Interviewer: How does an antibody grip a mostly helical surface where exposed aromatic and aliphatic side chains lie among arginines and glutamates? That is the problem at this site on SrfA, a protein from Gammaproteobacteria.

The target sequence is: MAEPQDKYTRRTGRTWADDQATYNRLREEADAARQKLRESGYSGAEYDQLRQAAFDLNRKANQYWEQMLSDLRQED

The starting antibody Fv is: VH: QVQLVQSGAEVKKPGASVKVSCKAFGYTFTVHVIHWVRQAPGQGLEWVGWILPVFDFTRYAQKFQGRVTMTRDTSISTAYMELSRLRSDDTAVYYCARLPSYSQPSDNSWGQGTMVTVSS VL: DIQMTQSPSSVSASVGDRVTIACQASQYISNALNWYQQRPGKAPQLLIYAASNLQSGVPSRFSGSGSGTDFTLTINSLQPEDFATYYCQQSNDDPLTFGGGTKLEIK

In silico complex, binder last:
């Protein structure tokens, strides 16, 4: 039995590999939004929209990661 | 109590590699991220990356991509950071640390630091 | 990456003074801002987490304030042991990033 991966799957109904793939996708989206914000020079007509998107996507990625760690750390 | 104990100082020539160890005590090593942070003499703190030991999952600062490898041996609760193709501006104290996170905002444990000197 | 700009880079002060150190993030980080103290030859030690919360064992003369992009560390009634270097650090995004540091020296 692969202890960490099997325990995680029993707790969550998902594999770590699948959740890591989801996290990687969320992180890529957040990183892309931050890049667009940098390219705007932190000014211009779209600044507020770009800033909010970057913040929201980063928070979503961070919350997903923190939930994965929380589920990993649960005691049996 | 959490304790991180690092390997001793290293002197290296440019072009060489160095591997620093960090042995963890007092917590479940496998499921907590270990960060690596360095500090050049008289300079500020610079994040190098982190490892989640149970899955050997790492993230590195872009500056170090291709030159740094973080690994671990879970049987001895030890994390490693290896930096290759050393140059003089890699001279620094290298720390392993547990740092604040969203779920553990007061988390704070630092190793004693490992001085790596790269001299030509 | 989130840039952390710390000011001033150094300050001279006397015992009993009030000192204020500023830290600015290049983008919104909510309250995900930590302050560290580092004495010469030692690892950094956490003073303040989540912008305004004192770490256990830290004297109440230290306080943190701010949210969003602008943060302040204040030391009221400076003591001899407070002469050290102070760093802010954001924990909103990977990579974690530190300010350039503020060296607090005795006048």
């Amino acid at each position: 039995m692969a202890e960490p991966q099997d325990k995680y799957t029993r707790r969550t109904g998902r594999t770590w590999a699948d959740d890591q793939a989801t996290y990687n996708r969320l992180r890529e989206e957040a990183d892309a939004a931050r890049q667009k914000l940098r390219e705007s020079g932190y000014s211009g007509a779209e600044y507020d929209q770009l800033r909010q998107a970057a913040f929201d996507l980063n928070r979503k990625a961070n919350q997903y990661w923190e939930q994965m760690l929380s589920d990993l750390r649960q005691e049996d | 109590q959490v304790q991180l104990v690092q390997s001793g100082a290293e002197v290296k020539k440019p072009g060489a590699s160095v591997k620093v160890s960090c042995k963890a005590f007092g917590y479940t090593f496998t499921v907590h991220v270990i960060h690596w942070v360095r500090q050049a003499p008289g300079q500020g703190l610079e994040w190098v990356g982190w490892i989640l030991p149970v899955f050997d999952f790492t993230r590195y600062a872009q500056k170090f991509q291709g030159r740094v490898t973080m690994t671990r041996d879970t049987s001895i609760s030890t994390a490693y950071m290896e930096l290759s193709r050393l140059r003089s501006d890699d001279t620094a104290v290298y720390y392993c640390a547990r740092l604040p996170s969203y779920s553990q905002p007061s988390d704070n444990s630092w190793g004693q630091g490992t001085m790596v000197t790269v001299s030509s | 990456d989130i840039q952390m700009t710390q000011s001033p880079s150094s300050v001279s002060a006397s015992v009993g003074d009030r000192v204020t150190i500023a830290c600015q993030a290049s983008q919104y980080i909510s309250n995900a801002l930590n302050w560290y103290q580092q004495r010469p030859g030692k690892a950094p030690q956490l003073l303040i987490y989540a912008a305004s919360n004192l770490q256990s064992g830290v004297p109440s003369r230290f306080s943190g304030s701010g949210s969003g992009t602008d943060f302040t560390l204040t030391i009221n009634s400076l003591q001899p042991e407070d002469f050290a270097t102070y760093y802010c650090q954001q924990s909103n995004d990977d990579p974690l990033t530190f300010g350039g540091g503020t060296k607090l020296e005795i006048k």

Designer: Every structure and outcome here comes from computation, not measurement. H: and L: mark the binder's heavy and light chains, each numbered sequentially, and residues without a prefix belong to the target.

Interviewer: In CDR-H1, H:His32 rests against Arg73. Does aspartate in its place improve, impair or maintain binding?

Designer: It likely impairs it. The aspartate forms a modelled salt bridge with Arg73, but H:Gln104 loses its hydrogen bond to that arginine and other contacts shift. The new charge pair may not repay the rearrangement.

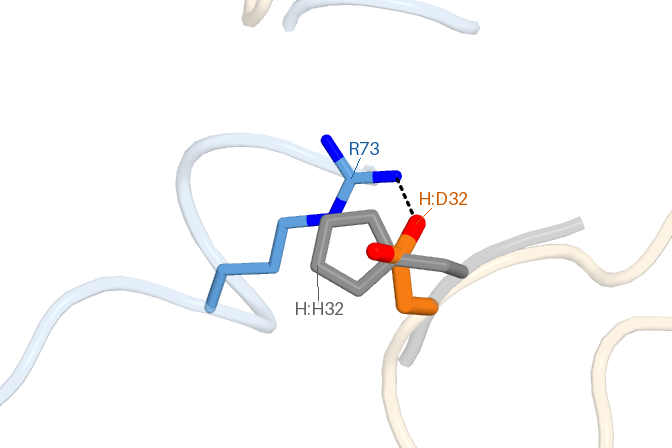
Aspartate in place of H:His32 beside Arg73, with the old side chain gray, the new one orange and the target blue. Dashes in these pictures mark polar contacts in a single prediction; a bond that most other predictions lack is treated as absent in the text.

Interviewer: L:Ser30, in CDR-L1, touches Phe55. Tighter or looser with aspartate in its place?

Designer: Neither, really, by prediction. It trades that contact for a salt bridge with Arg59, perhaps an even exchange. The starting sequence remains the working design.

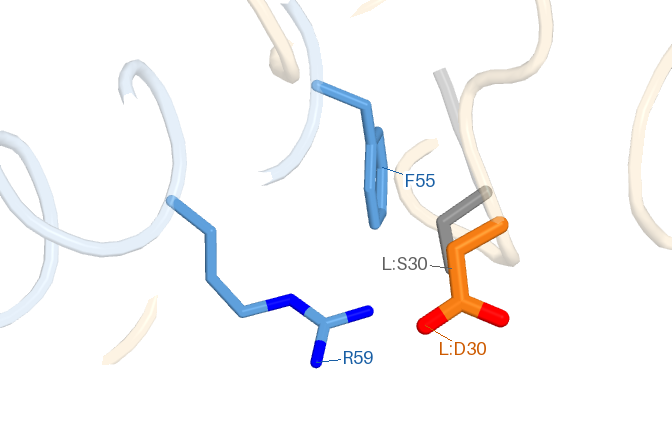
Aspartate in place of L:Ser30, with Phe55 and Arg59.

Interviewer: Classify the effect of tyrosine in place of H:His32, beside Arg73, plus isoleucine in place of H:Phe57, which meets Gln20, Tyr23 and Trp65 from CDR-H2.

Designer: Predicted binding is essentially unchanged, and neither is kept. Tyrosine still lies against Arg73, while isoleucine finds Trp16 instead, possibly making up for the contacts it loses.

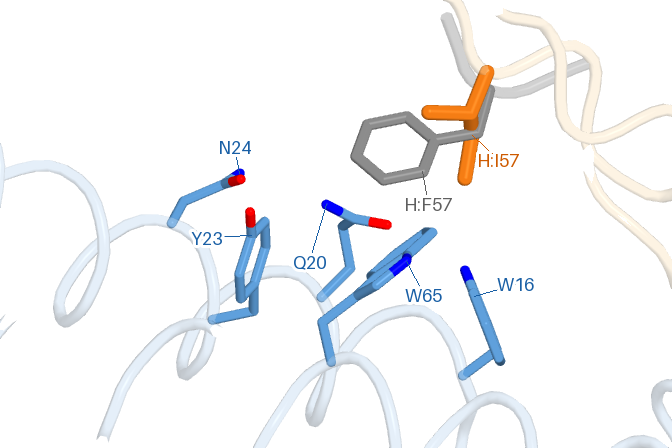
Isoleucine in place of H:Phe57, with Trp16, Gln20, Tyr23 and Trp65.

Interviewer: H:Leu52 sits among Trp16, Trp65, Leu69 and Leu72, while H:Arg59 hydrogen-bonds to Tyr23 and lies against Arg27. Gain, loss or no change from isoleucine in place of H:Leu52 and lysine in place of H:Arg59?

Designer: A large predicted loss, with no reliable bound structure to inspect. Both substitutions conserve chemical class, so shape or reach may matter, but I cannot separate their effects.

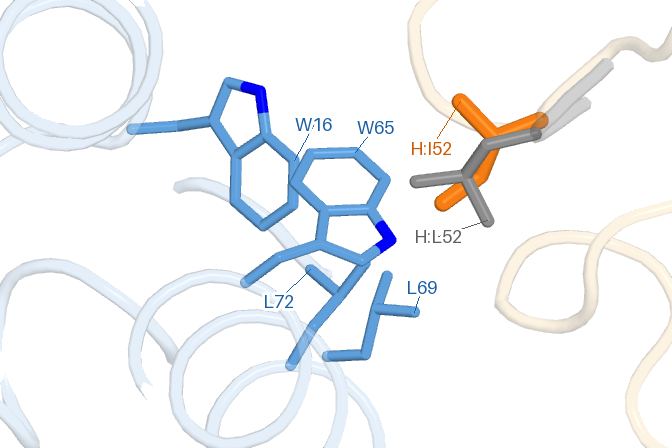
Isoleucine in place of H:Leu52, with Trp16, Trp65, Leu69 and Leu72.

Interviewer: What happens with only valine in place of H:Leu52, in that same hydrophobic cluster?

Designer: Predicted binding decreases, and the binder's placement is uncertain. Valine is shorter and branches nearer the backbone, so it probably cannot fill the space that leucine occupies.

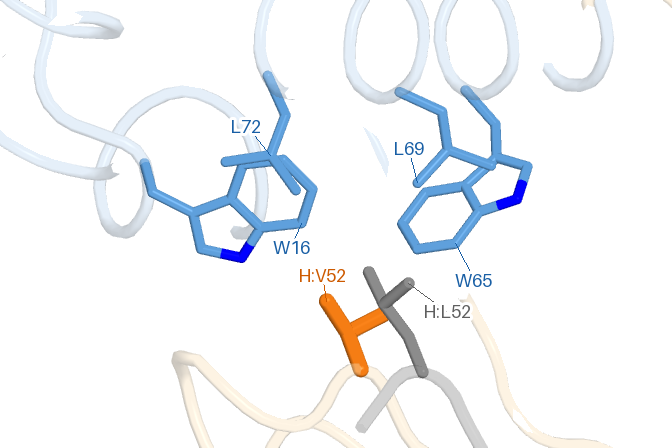
Valine in place of H:Leu52, with Trp16, Trp65, Leu69 and Leu72.

Interviewer: H:Val31 touches Leu72 and Arg73, with a backbone hydrogen bond to the latter, and H:Ser103 in CDR-H3 hydrogen-bonds to Glu66. Estimate the effect of tryptophan in place of H:Val31 and glutamine in place of H:Ser103.

Designer: They likely impair binding severely. No convincing complex emerges. Both side chains grow, so crowding is plausible at either position.

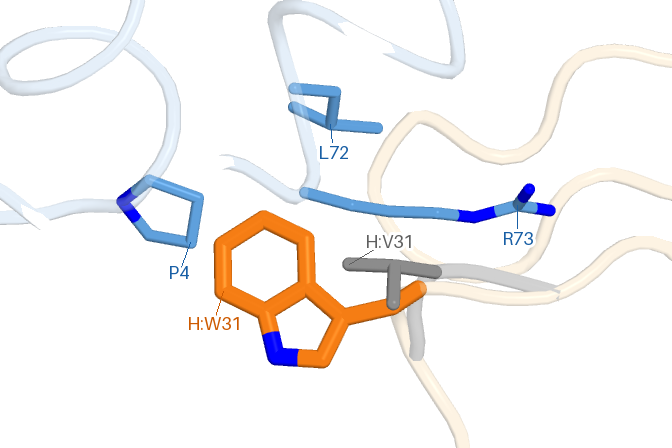
Tryptophan in place of H:Val31, with Pro4, Leu72 and Arg73.

Interviewer: H:Phe55 nestles against Gln5, Trp16 and Leu72. Tighter or looser with lysine in its place?

Designer: Looser, in the model. Lysine only grazes Gln5, and both H:Leu52 and H:Val54 lose contact with Leu72. A flexible, charged chain seems a poor replacement for a broad nonpolar ring here.

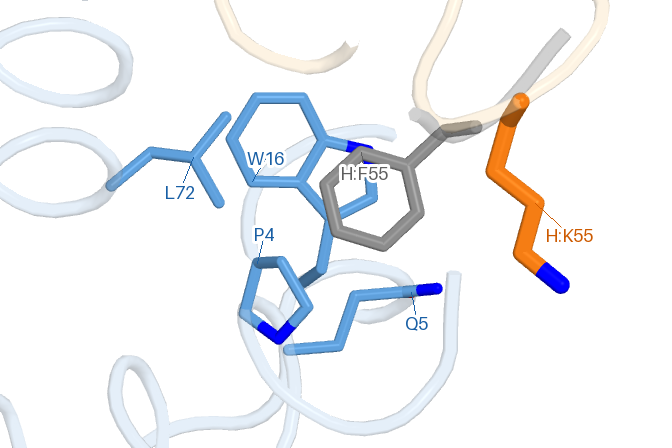
Lysine in place of H:Phe55, with Pro4, Gln5, Trp16 and Leu72.

Interviewer: L:Tyr28 leans on the target's Phe55. With leucine in its place, is binding increased, decreased or unchanged?

Designer: Increased, by prediction, and this variant becomes the working design. Leucine keeps the Phe55 contact and also meets Arg51. Its compact, nonpolar shape may fit there better than the tyrosine ring.

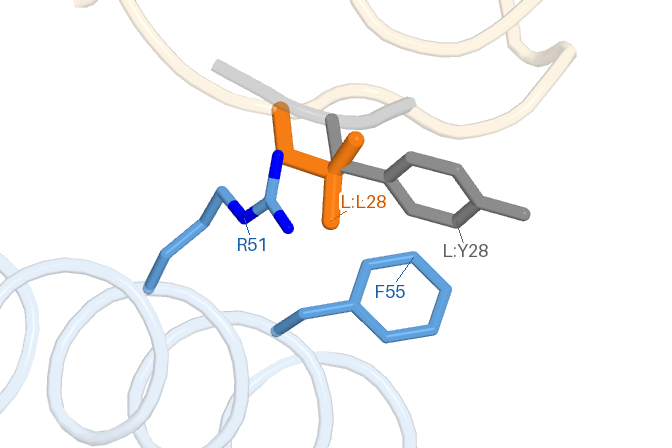
Leucine in place of L:Tyr28, with Arg51 and Phe55.

Interviewer: Take valine in place of H:Leu52, serine in place of H:Phe57 and tyrosine in place of H:Arg59. The originals cover the cluster around Trp65 and extend to Arg27. Gain, loss or no change?

Designer: A large computed loss, leaving no dependable binding geometry. Valine was already unfavorable alone, and shrinking a second hydrophobic residue may compound that.

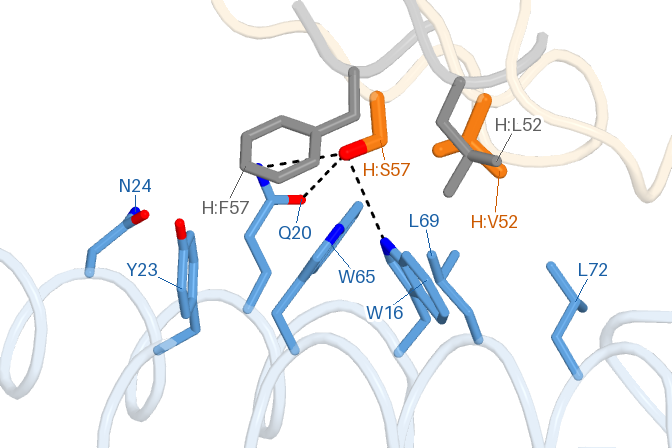
Valine in place of H:Leu52 and serine in place of H:Phe57, with Trp16, Tyr23, Trp65 and Leu69.

Interviewer: Suppose glutamine goes in place of H:Val31, leucine in place of H:Phe55 and methionine in place of L:Ser30. The first two originals share Leu72, and the serine touches Phe55. What happens?

Designer: Expected binding falls sharply. The antibody has no trustworthy placement, so contacts cannot tell us which substitution is responsible.

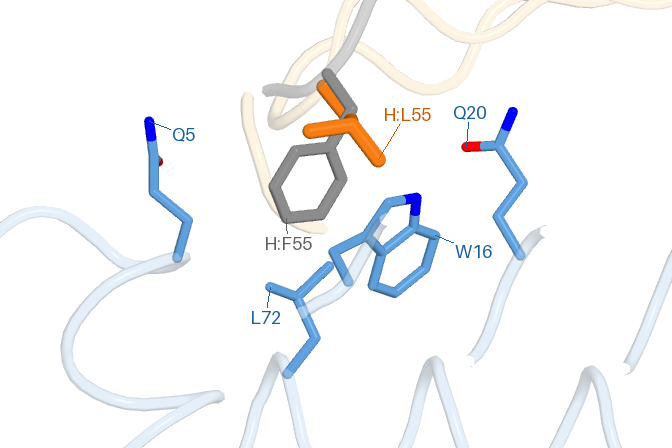
Leucine in place of H:Phe55, overlaid on the earlier design's pose, with Gln5, Trp16, Gln20 and Leu72.

Interviewer: H:Val54 touches Pro4 and Leu72. Does glutamate in its place, with aspartate in place of L:Ser30 beside Phe55, improve, impair or maintain binding?

Designer: It likely improves it, and both join the working design. Glutamate retains Leu72 and aspartate retains Phe55, so the contacts offer little explanation. The aspartate alone was neutral earlier, which hints at the glutamate or the combination, but the background has changed.

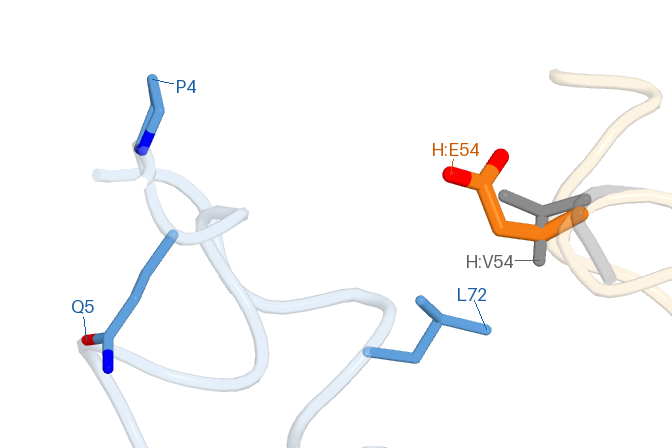
Glutamate in place of H:Val54, with Pro4, Gln5 and Leu72.

Interviewer: H:Phe57 meets Gln20, Tyr23 and Trp65, H:Tyr102 touches Glu66, and L:Asn92 in CDR-L3 makes backbone hydrogen bonds to Asn58 and Asn62. Tighter or looser with leucine, arginine and phenylalanine in their respective places?

Designer: Tighter, as modelled, and all three carry forward. Leucine keeps Gln20 and Trp65, arginine lies along Gln63 and Glu66, and phenylalanine covers Phe55, Asn58 and Arg59. Burying more surface around Phe55 may help, as may positive charge near Glu66, though neither is tested alone.

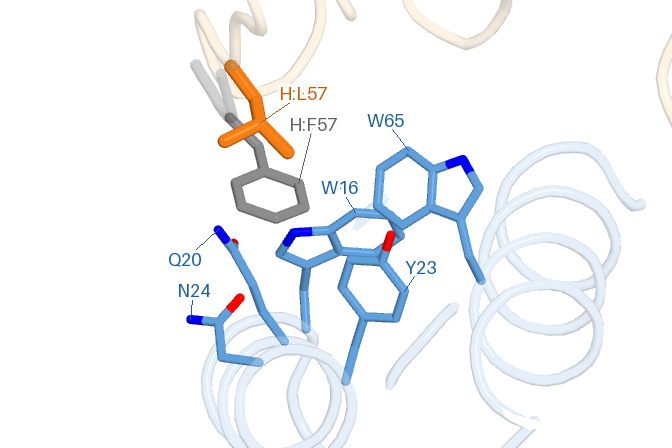
Leucine in place of H:Phe57, with Trp16, Gln20, Tyr23 and Trp65.

Interviewer: Classify alanine in place of H:Gln104, which hydrogen-bonds to Arg73, together with tyrosine in place of L:Leu28, which contacts Arg51 and Phe55.

Designer: Predicted binding is decreased. Alanine scarcely reaches Arg73, while tyrosine keeps both neighbors. The missing hydrogen bond could contribute, and so could undoing the favorable leucine substitution.

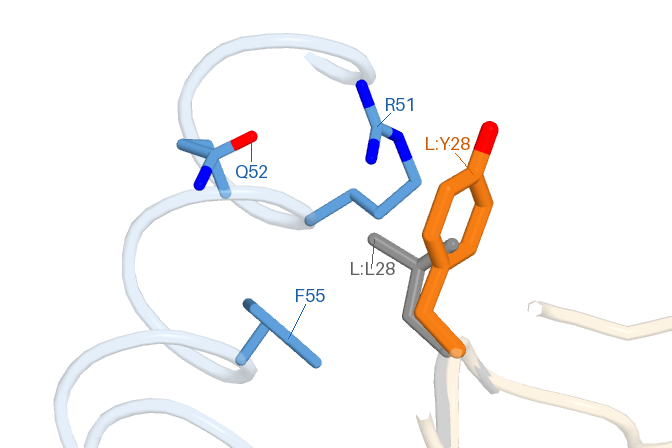
Tyrosine in place of L:Leu28, with Arg51, Gln52 and Phe55.

Interviewer: H:Phe55 contacts Gln5, Trp16 and Leu72, L:Gln27 contacts Arg34 and Leu37, and L:Phe92 covers the Phe55 patch. Gain, loss or no change with isoleucine, lysine and tyrosine in their respective places?

Designer: A large predicted loss, and the antibody docks differently. Isoleucine lands on Trp65, Leu69 and Leu72, lysine has no stable partner, and tyrosine forms a backbone hydrogen bond with Met1. The original fit appears disrupted, with no single cause identifiable.

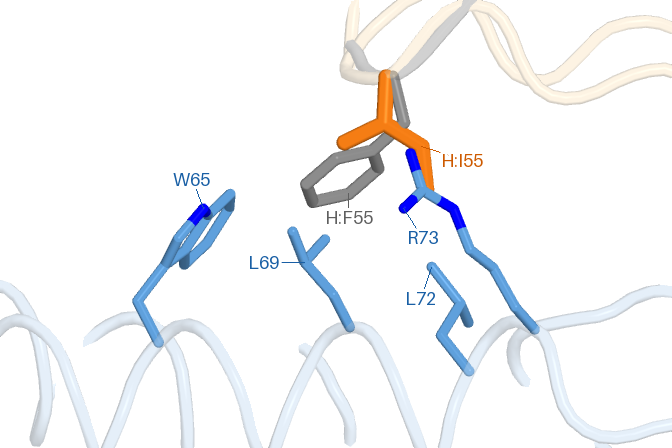
Isoleucine in place of H:Phe55, with the old binder overlaid on the new pose, beside Trp65, Leu69, Leu72 and Arg73.

Interviewer: In the working design, H:Gln104 hydrogen-bonds to Arg73, while L:Asp30 touches Phe55 and now pairs with Arg59. What happens with phenylalanine in place of H:Gln104 and methionine in place of L:Asp30?

Designer: Computed binding drops steeply, and no clear docking emerges. Both substitutions take a polar partner from a target arginine, which is a plausible cost.

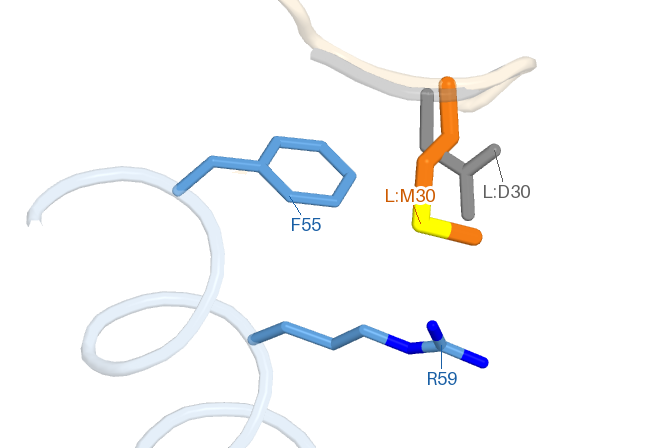
Methionine in place of L:Asp30, with Phe55 and Arg59.

Interviewer: Estimate the effect of aspartate alone in place of L:Leu28, which lies against Arg51 and Phe55.

Designer: It likely impairs binding. Aspartate keeps Phe55 but loses Arg51, forming no salt bridge with it. This position seems to reward nonpolar packing over opposite charge.

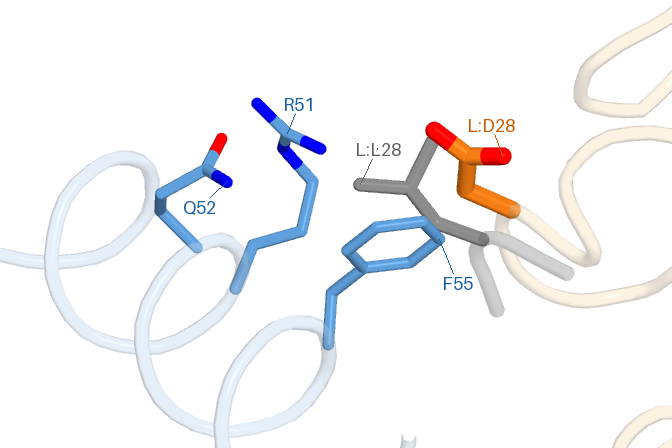
Aspartate in place of L:Leu28, with Arg51, Gln52 and Phe55.

Interviewer: H:Glu54 now touches Pro4 near Glu3, H:Phe55 meets Gln5, Trp16 and Leu72, and H:Arg102 lies along Gln63 and Glu66. Tighter or looser with valine in place of the glutamate and leucine in place of each of the others?

Designer: Looser, by prediction. H:Val54 and H:Leu102 keep their packing partners, but H:Leu55 misses Leu72. Reduced coverage there or the removed charges could be responsible.

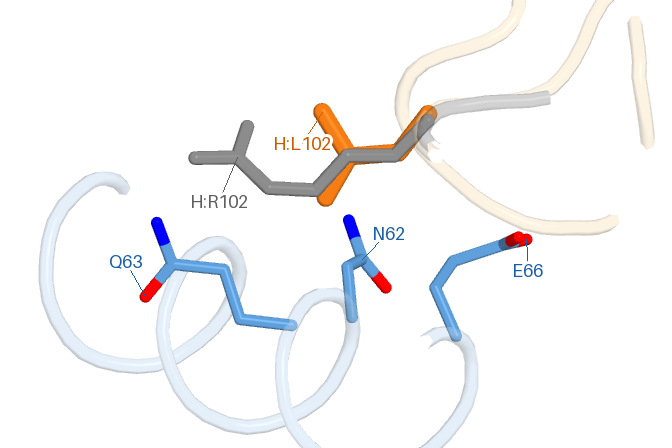
Leucine in place of H:Arg102, with Asn62, Gln63 and Glu66.

Interviewer: Classify glycine in place of H:Ser106, aspartate in place of L:Ala32 and glutamine in place of L:Asp94. Only L:Asp94 has a consistent target contact, a backbone hydrogen bond to Arg27.

Designer: Predicted binding is increased, and all three are kept. None of the new residues steadily touches the target, but L:Phe92 gains backbone hydrogen bonds to Asn58 and Asn62. The loops may settle differently, though direct contacts do not explain the gain.

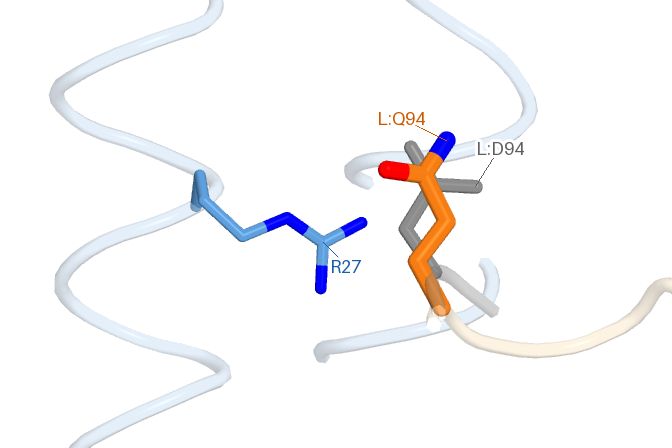
Glutamine in place of L:Asp94, with Arg27.

Interviewer: Which design comes out best overall?

Designer: That last variant, which is predicted to bind far better than the start, with a confidently modelled interface. It carries H:Glu54, H:Leu57, H:Arg102, H:Gly106, L:Leu28, L:Asp30, L:Asp32, L:Phe92 and L:Gln94.

Its sequence is: VH: QVQLVQSGAEVKKPGASVKVSCKAFGYTFTVHVIHWVRQAPGQGLEWVGWILPEFDLTRYAQKFQGRVTMTRDTSISTAYMELSRLRSDDTAVYYCARLPSRSQPGDNSWGQGTMVTVSS VL: DIQMTQSPSSVSASVGDRVTIACQASQLIDNDLNWYQQRPGKAPQLLIYAASNLQSGVPSRFSGSGSGTDFTLTINSLQPEDFATYYCQQSFDQPLTFGGGTKLEIK

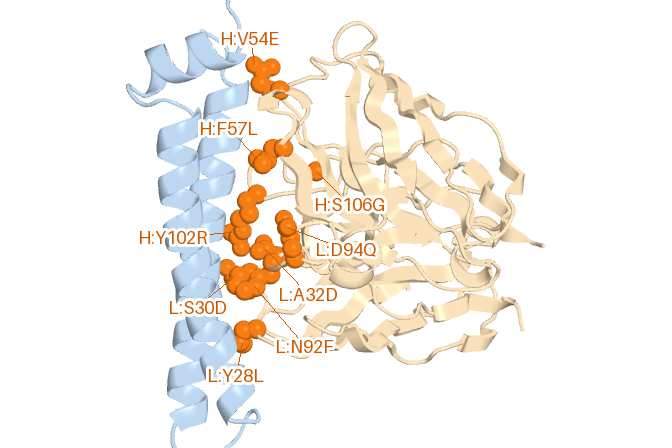
The whole final complex, with the target pale blue, the binder pale orange and side chains that differ from the start as orange spheres.

Interviewer: So what does this target want from a binder?

Designer: The predictions favor covering two hydrophobic patches. Around Trp16, Trp65, Leu69 and Leu72, they favor the reach of H:Leu52 and the ring of H:Phe55, alongside H:Trp50, while heavy-chain position 57 accepts an aromatic or a sizeable aliphatic residue. Around the target's Phe55, they favor nonpolar L:Leu28, with L:Phe92 supported as part of a group.

At the edges they favor polar partners: small H:Ser103 for Glu66, H:Gln104 beside Arg73, L:Asp30 for Arg59, and L:Asp93 for Arg27 and Arg34. That advice rests mostly on modelled contacts and combined substitutions.

They argue against shortening H:Leu52, putting lysine in place of H:Phe55, or enlarging H:Val31 and H:Ser103 together. Nor is a nearby arginine reason enough for an acid: none of the lone aspartate substitutions improves predicted binding, even when a salt bridge forms.